# Antibody Fv variants against biotin carboxyl carrier protein

The antibody Fv covered a run of strands and loops on the biotin carboxyl carrier protein of acetyl-CoA carboxylase, from Bacillota. This surface combined an acidic stretch, a proline-containing loop and the C-terminal tail of the sequence shown.

Target: MIQEIIMPKLGMMEADINLSEWFVKEGDKVEAGQELCEIESEKITNKIEAKEAGTILKILVEEDNEVPIGTVLAIMGKAGSDISKYL

Starting Fv: VH: QVQLVQSGAEVKKPGSSVKVSCKASGYTFEVFFISWVRQAPGQGLEYLGIILTQDGGPNYNEKFKGRVTITADKSTSTAYMELSSLRSEDTAVYYCARSRPGSLRTGNPFDVWGQGTMVTVSS VL: DVVMTQSPLSLPVTLGQPASISCRSSQSLVKSKGNNLLYWFQQRPGQSPRRLIYKASNLDSGVPDRFSGSGSGTDFTLKISRVEAEDVGVYYCMQSGSSPSTFGQGTKLEIK

In silico complex, binder last:
């Protein structure tokens, strides 16, 4: 099953949120609760954690990019999953 | 395979509006951005704006702010560009293009292009 | 807006010979991770543009390896090692490091 890692709301309604750092790379296995990346707005810094264990299949948003709430940042799931729809 | 298919050519009078559609297929529509670029006859390329096709507000080239409206309909995998108060200078081929996720203002631009829509503005 | 300046604007080339197109930006296009947000597009006669090079030097899938991109900061170059008849068209550089994205004027490549 493919999971989309989504840019969440951070504090008040913000237009864009910066993805400042990835802590993982494509191919990494991660555990539930593992920190995946750091995000920041003008006032708030936070981290996105994996909700479930799985493999990082594709990173779609690179570091130092501001993107709106709801943007798909990465996808994860079972290693070898078909990700052609995200390429 | 990834495709962007645009609506057909339009002939418009000055002062009217045009709305061009861009139907996407072969990929997950809401994950990518759709950008709009135009090319006047015999001239170069000019960027109009971009939209995240899920829920993002559009970002426009300031030159066209107030006249251009970019929208997306996730349920039909279709993006739209509407240009109002048309002038003869707006005669051009209008392209949609897919941009990979990245900075909303700068995106990873234009990896797949639509076929173009000729818009002719004449009296 | 960032101004992108291409040189030359017209480029007649003999088949089989190399070609080189220059692109200069009015400000640096390098990001903090060293990526240059500079892109090259080819538009063959009567066709939609096609991306050739992303982030200054990376060749897109399906683009022949006779094409290459180089440069950093404000000065960039697209090279074709051996021009073929199918390479006829207009070549544009584009920046996306600053909003709005802006294109160079285009370089028309012709076989002489």
């Amino acid at each position: 099953m493919i999971q989309e890692i989504i840019m969440p709301k951070l504090g008040m309604m913000e237009a864009d949120i910066n993805l400042s750092e990835w802590f993982v790379k494509e191919g990494d296995k991660v555990e539930a609760g593992q920190e995946l990346c750091e995000i920041e707005s003008e006032k708030i810094t936070n981290k996105i954690e994996a909700k479930e264990a799985g493999t990082i299949l594709k990173i779609l948003v690179e570091e130092d990019n501001e993107v709106p709430i709801g943007t798909v940042l990465a996808i994860m799931g079972k290693a070898g999953s078909d990700i052609s729809k995200y390429l | 395979q990834v495709q962007l298919v645009q609506s057909g050519a339009e002939v418009k009078k000055p002062g009217s509006s045009v709305k061009v559609s861009c139907k996407a297929s072969g990929y997950t529509f809401e994950v990518f951005f759709i950008s709009w670029v135009r090319q006047a006859p015999g001239q170069g390329l000019e960027y109009l704006g971009i939209i995240l096709t899920q829920d993002g507000g559009p970002n426009y080239n300031e030159k066209f702010k107030g006249r251009v409206t970019i929208t997306a309909d996730k349920s039909t995998s279709t993006a739209y560009m509407e240009l109002s108060s048309l002038r003869s200078e707006d005669t051009a081929v209008y392209y949609c293009a897919r941009s990979r996720p990245g900075s909303l203002r700068t995106g990873n631009p234009f990896d797949v292009w639509g076929q173009g829509t000729m818009v002719t503005v004449s009296s | 807006d960032v101004v992108m300046t291409q040189s030359p604007l017209s480029l007649p080339v003999t088949l089989g010979q190399p070609a080189s197109i220059s692109c200069r930006s009015s400000q640096s296009l390098v990001k903090s991770k060293g990526n240059n947000l500079l892109y090259w597009f080819q538009q063959r006669p009567g066709q939609s543009p096609r991306r050739l090079i992303y982030k200054a030097s990376n060749l897109d899938s399906g683009v022949p390896d006779r094409f290459s991109g180089s440069g950093s900061g404000t000065d960039f170059t697209l090279k074709i090692s051996r021009v073929e008849a199918e390479d006829v068209g207009v070549y544009y550089c584009m920046q996306s490091g600053s909003s709005p994205s802006t294109f160079g004027q285009g370089t028309k490549l012709e076989i002489k």

All structures and effects on binding were computed predictions, and none was measured. Numbering is sequential along each chain. Each design was built on and compared with the template, meaning the best design so far.

## Design 1: tyrosine in place of heavy-chain Phe32

Heavy-chain Phe32, in CDR-H1, rested against target Tyr86. Tyrosine here was predicted to weaken binding and was not kept. The complex could not be modelled reliably, so poor tolerance of the added hydroxyl is only an inference.

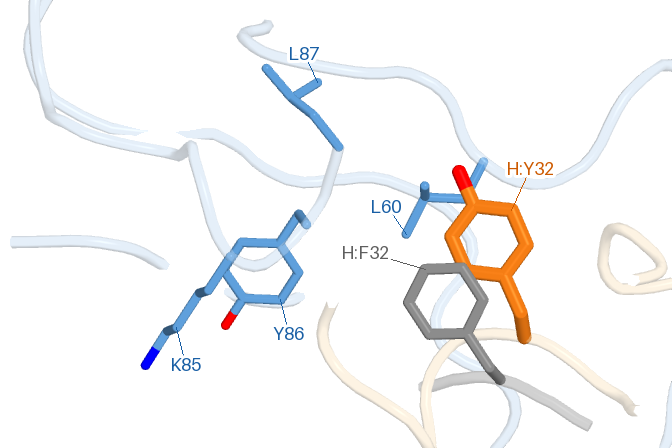
Tyrosine (orange) in place of heavy-chain Phe32 (gray), with target Leu60, Lys85, Tyr86 and Leu87 (blue). Throughout, dashed lines are the polar contacts of just the one model drawn; the text counts only contacts that most of the models share.

## Design 2: tyrosine in place of heavy-chain Val31, leucine in place of heavy-chain Pro101

Val31 in CDR-H1 contacted target Val72 and Tyr86, while Pro101 in CDR-H3 lay against target Leu60. Together the swaps were computed to be unfavorable, and the template stood. No dependable pose emerged. Either larger side chain might have crowded the interface.

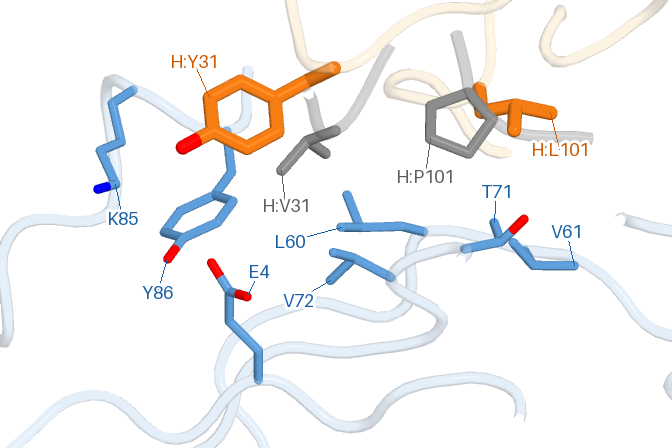
Tyrosine and leucine in place of heavy-chain Val31 and Pro101, with target Leu60, Val61, Val72 and Tyr86.

## Design 3: glutamine in place of heavy-chain Leu52, glutamate in place of heavy-chain Asp55

In CDR-H2, Leu52 sat against target Pro68 and Thr71, and Asp55 had no lasting contact. This design was expected to be a much stronger binder and became the template.

Gln52 kept the Pro68 contact and hydrogen-bonded to Thr71. Heavy-chain Arg100 also gained a salt bridge with target Glu62, and heavy-chain Leu104 met target Pro68. An amide plausibly suited this partly polar loop better than leucine, although the two swaps were not separated.

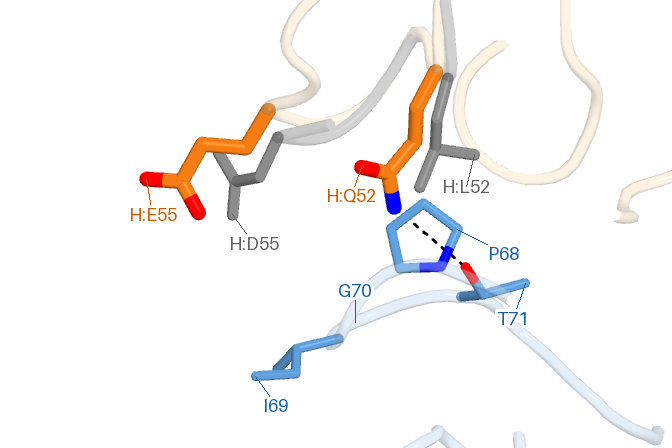
Glutamine and glutamate in place of heavy-chain Leu52 and Asp55, with target Pro68 through Thr71.

## Design 4: arginine in place of heavy-chain Gln54

Gln54 in CDR-H2 only grazed target Gly70. Arginine was predicted to strengthen binding and was carried forward. It formed a salt bridge with target Glu4, lay against Gly70 and hydrogen-bonded to that residue's backbone. Heavy-chain Phe32 also reached target Leu87. Arginine's length and positive charge probably let it engage an acid that glutamine had left unused.

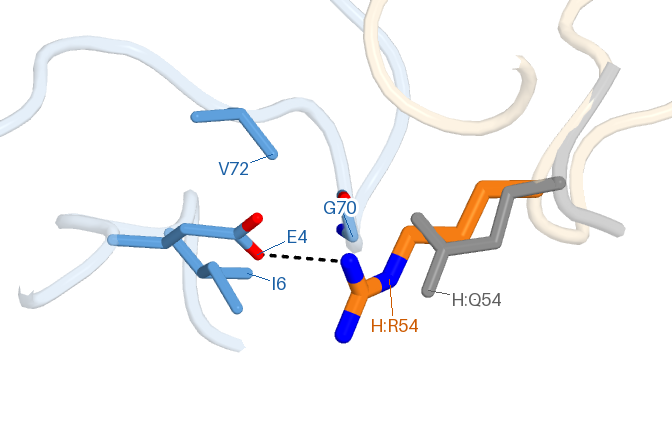
Arginine in place of heavy-chain Gln54, with target Glu4, Ile6, Gly70 and Val72.

## Design 5: isoleucine in place of heavy-chain Thr28

Thr28 in CDR-H1 touched target Tyr86 and hydrogen-bonded to the target Lys85 backbone through both its backbone and side chain. Isoleucine was computed to be neutral and was not adopted. It retained the backbone bond and Tyr86 contact, and new packing against Lys85 may have offset the lost hydroxyl bond.

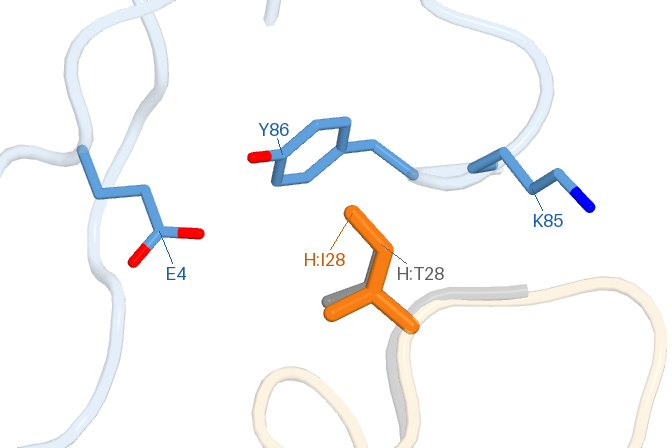
Isoleucine in place of heavy-chain Thr28, with target Glu4, Lys85 and Tyr86.

## Design 6: phenylalanine in place of heavy-chain Tyr27, aspartate in place of heavy-chain Glu55

Tyr27 in CDR-H1 brushed target Lys85, and Glu55 in CDR-H2 now rested on target Gly70. Predicted binding was about the same, so the template stayed. Phe27 remained marginal, Asp55 skimmed target Ile69, and heavy-chain Phe32 lost target Leu87. Since restoring aspartate seemed to cost little, Gln52 was the likelier contributor in design 3.

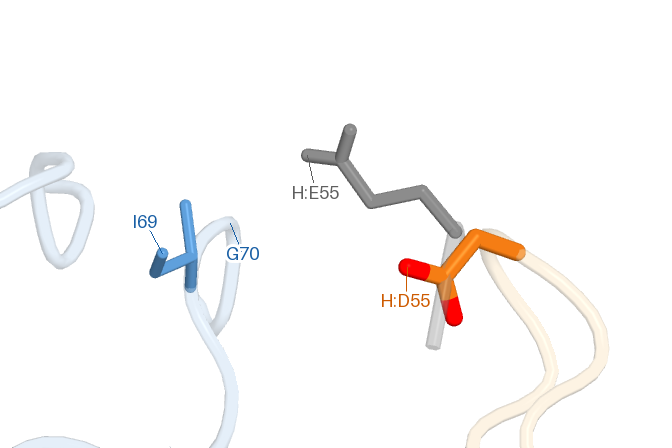
Aspartate in place of heavy-chain Glu55, with target Ile69 and Gly70.

## Design 7: tyrosine in place of heavy-chain Gly102

Gly102 in CDR-H3 lay lightly along target Asn65 through Pro68. The swap was computed to be highly unfavorable and was dropped. Tyr102 contacted Asn65 and made a backbone hydrogen bond with target Glu62. However, heavy-chain Arg100 and Pro101 lost their packing against target Leu60, and Arg100 lost a bond to the target Ile59 backbone. The ring probably displaced a loop that relied on glycine's small size.

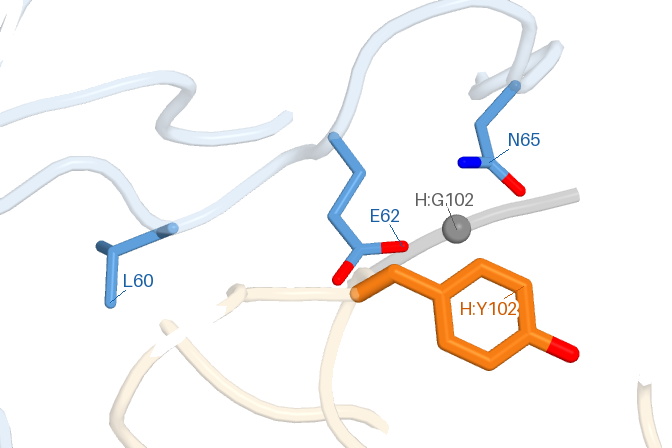
Tyrosine in place of heavy-chain Gly102, with the old binder laid onto the new pose beside target Leu60, Glu62 and Asn65.

## Design 8: threonine in place of both heavy-chain Tyr27 and light-chain Ser32

Heavy-chain Tyr27 scarcely reached target Lys85, while Ser32 in CDR-L1 hydrogen-bonded to target Asp64. The pair was predicted to weaken binding greatly, and neither swap was kept.

Thr32 preserved its bond, and Thr27 gained one to the Lys85 backbone. Yet heavy-chain Gln52 and Arg100 lost bonds to the target backbone, Arg100 approached the similarly charged target Lys58, and heavy-chain Phe32 lost target Leu87. The aromatic ring at position 27 may have supported the loops, but neither swap was tested alone.

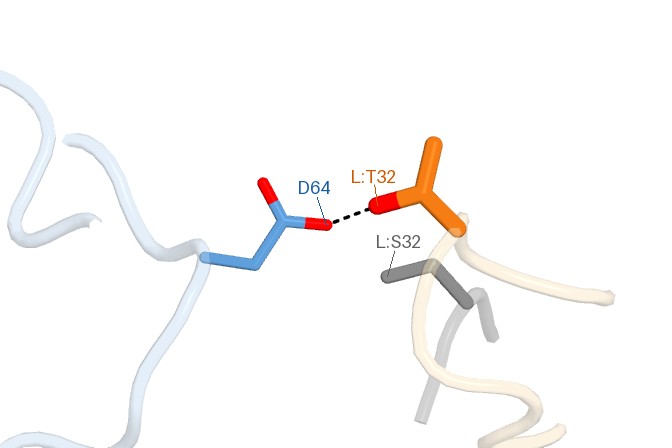
Threonine in place of light-chain Ser32, with target Asp64.

## Design 9: glutamate in place of heavy-chain Pro101

Heavy-chain Pro101 nestled against target Leu60, Val61 and Thr71. With glutamate, the design was expected to be a much weaker binder and was set aside. Glu101 bonded to the target Glu62 backbone but sat near its negative charge, and the Leu60 and Thr71 contacts disappeared. Heavy-chain Arg98 and Arg100 each lost a bond to the target backbone. Repulsion and lost proline rigidity probably outweighed the hydrogen bonds gained.

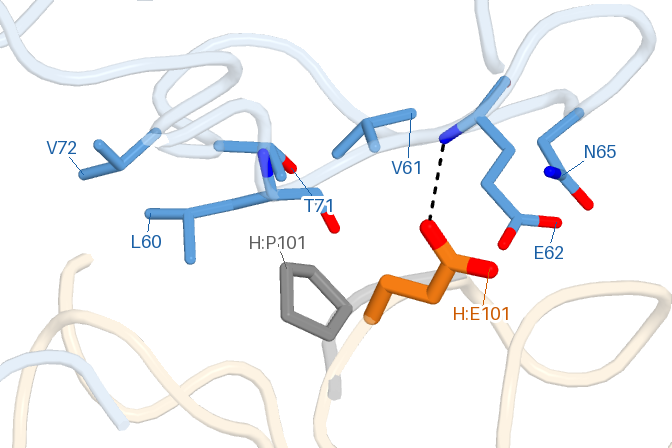
Glutamate in place of heavy-chain Pro101, with target Leu60, Val61, Glu62 and Thr71.

## Design 10: phenylalanine in place of heavy-chain Gln52, tyrosine in place of light-chain Ser32

Heavy-chain Gln52 touched target Pro68 and hydrogen-bonded to target Thr71 and the Ile69 backbone. Light-chain Ser32 bonded to target Asp64. The combination was computed to be unfavorable, leaving the template unchanged. Both rings lay against the target, but all those hydrogen bonds vanished, suggesting that packing could not replace polar pairing at one or both sites.

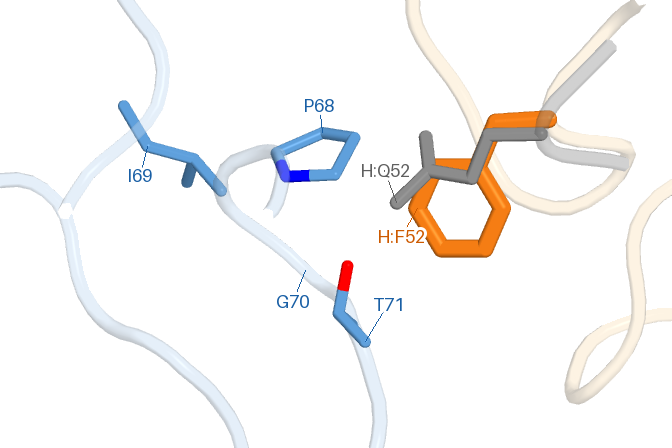
Phenylalanine in place of heavy-chain Gln52, with target Pro68 through Thr71.

## Design 11: tyrosine in place of light-chain Asn35

Asn35 in CDR-L1 made glancing contact with target Glu62. Tyrosine was predicted to leave binding essentially unchanged and was not retained. It only brushed target Glu62 and Glu63, consistent with a position at the rim.

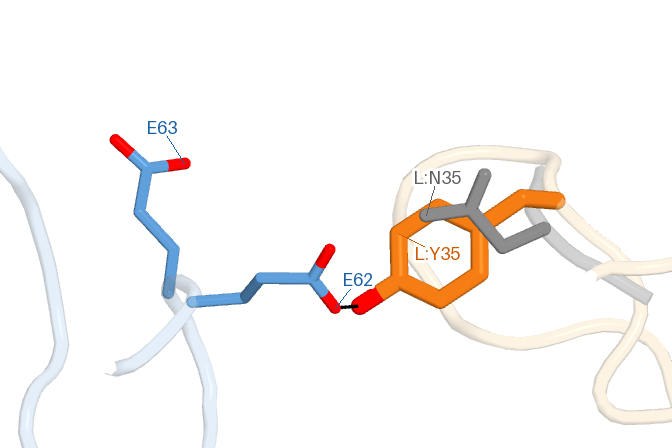
Tyrosine in place of light-chain Asn35, with target Glu62 and Glu63.

## Design 12: phenylalanine in place of heavy-chain Arg98

Arg98, at the base of CDR-H3, hydrogen-bonded to the target Leu87 backbone. Phenylalanine was predicted to weaken binding sharply and was discarded. Its ring cannot donate that bond, but the modelled pose was too uncertain to establish the cause.

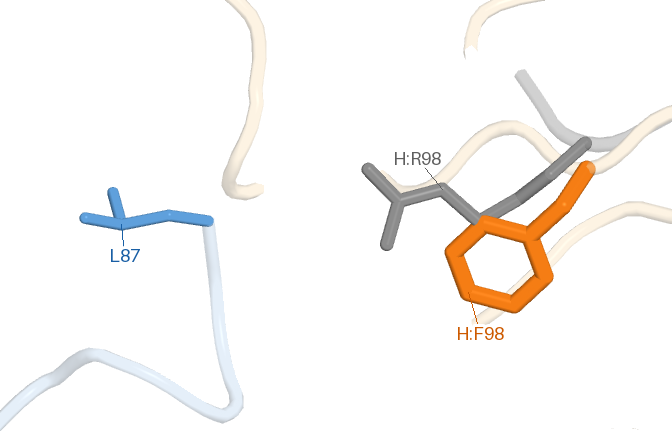
Phenylalanine in place of heavy-chain Arg98, laid onto the earlier design's pose beside target Leu87.

## Design 13: threonine in place of heavy-chain Pro58

Pro58 in CDR-H2 had no persistent contact with the target. The swap was computed to be favorable and joined the template. Thr58 made no lasting contact either, and heavy-chain Pro101 lost target Thr71, so the contacts did not explain the gain. An indirect effect on loop shape was possible.

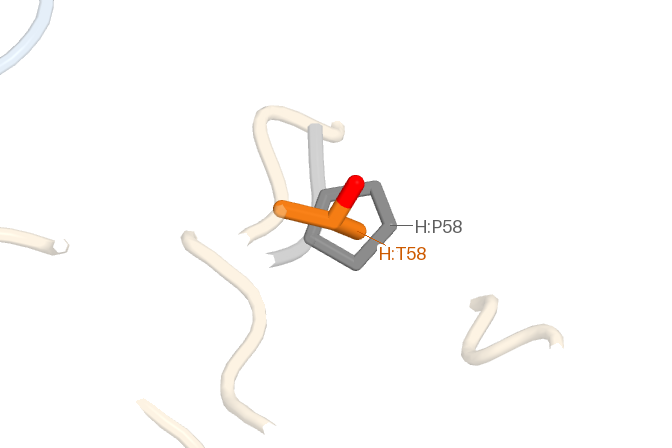
Threonine in place of heavy-chain Pro58, with no target residue close enough to draw.

## Design 14: methionine in place of heavy-chain Glu55

Heavy-chain Glu55 now only skimmed target Ile69 and Gly70. The methionine design was expected to bind about equally well, and glutamate stayed. Methionine made the same faint contacts, suggesting that charge mattered little here.

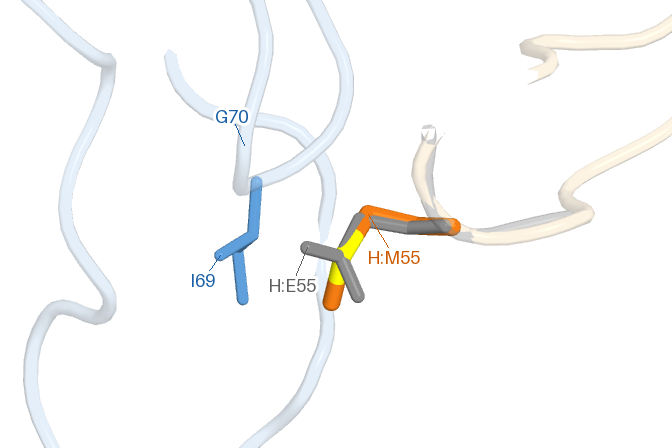
Methionine in place of heavy-chain Glu55, with target Ile69 and Gly70.

## Design 15: threonine in place of heavy-chain Ser103, leucine in place of light-chain Asn35

Ser103 in CDR-H3 lightly touched target Asn65 through Val67, and light-chain Asn35 grazed target Glu62. The pair was computed to be neutral and was not carried forward. Thr103 bonded to the target Glu66 backbone, while Leu35 had no lasting contact. Light-chain Lys31 lost a bond to target Asn65, so gains and losses may have cancelled.

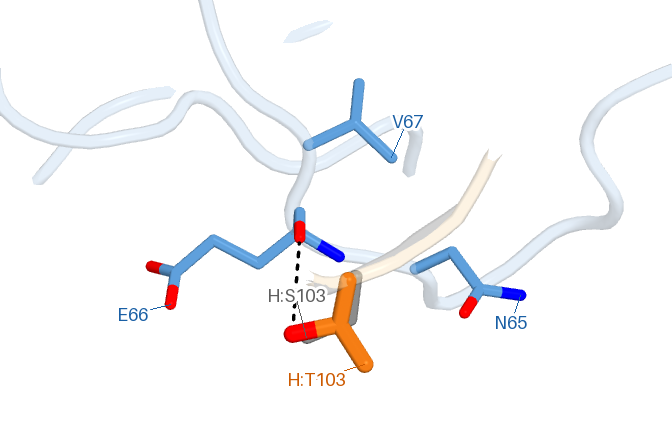
Threonine in place of heavy-chain Ser103, with target Asn65, Glu66 and Val67.

## Design 16: glutamate in place of light-chain Asn35

Light-chain Asn35 still lay just within reach of target Glu62. Glutamate made no appreciable difference to predicted binding, and the template held. It brought a negative charge near Glu62, perhaps tolerated because solvent screened this edge position.

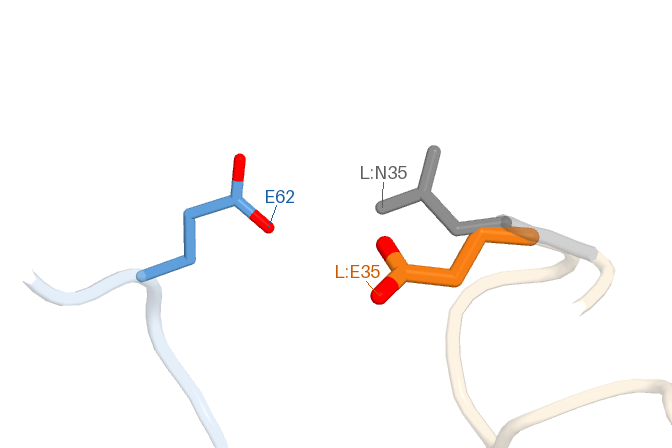
Glutamate in place of light-chain Asn35, with target Glu62.

## The resulting Fv

Design 13 ranked best overall and was expected to be a much stronger binder than the starting Fv. It carried heavy-chain Gln52, Arg54, Glu55 and Thr58, and its interface was modelled with confidence.

Final Fv: VH: QVQLVQSGAEVKKPGSSVKVSCKASGYTFEVFFISWVRQAPGQGLEYLGIIQTREGGTNYNEKFKGRVTITADKSTSTAYMELSSLRSEDTAVYYCARSRPGSLRTGNPFDVWGQGTMVTVSS VL: DVVMTQSPLSLPVTLGQPASISCRSSQSLVKSKGNNLLYWFQQRPGQSPRRLIYKASNLDSGVPDRFSGSGSGTDFTLKISRVEAEDVGVYYCMQSGSSPSTFGQGTKLEIK

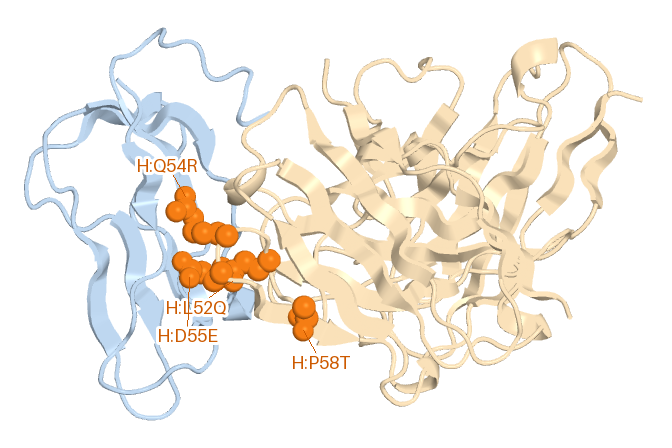
The whole final complex, with the target pale blue, the binder pale orange and side chains that differ from the start as orange spheres.

## What this target wants from a binder

In the heavy chain, the predictions favored a hydrogen-bonding amide at 52 for target Ile69 and Thr71, and a long cation at 54 for target Glu4. They also favored keeping Phe32 and Arg98 against the target's tail, and compact Pro101 and Gly102 in CDR-H3. Threonine was preferred to proline at 58, for unclear reasons.

In the light chain, Lys31, Ser32, Lys33 and Lys55 complemented the target's acidic Glu62 through Asp64, although the lysines were never varied.

The predictions argued against bulk at heavy-chain 102, negative charge at 101, tyrosine at 32 and phenylalanine at 98. Evidence against enlarging heavy-chain Val31, removing the ring at heavy-chain 27, or placing aromatics at heavy-chain 52 and light-chain 32 came only from paired swaps. Heavy-chain 28, 55 and 103 and light-chain 35 tolerated the swaps tried, with no predicted gain.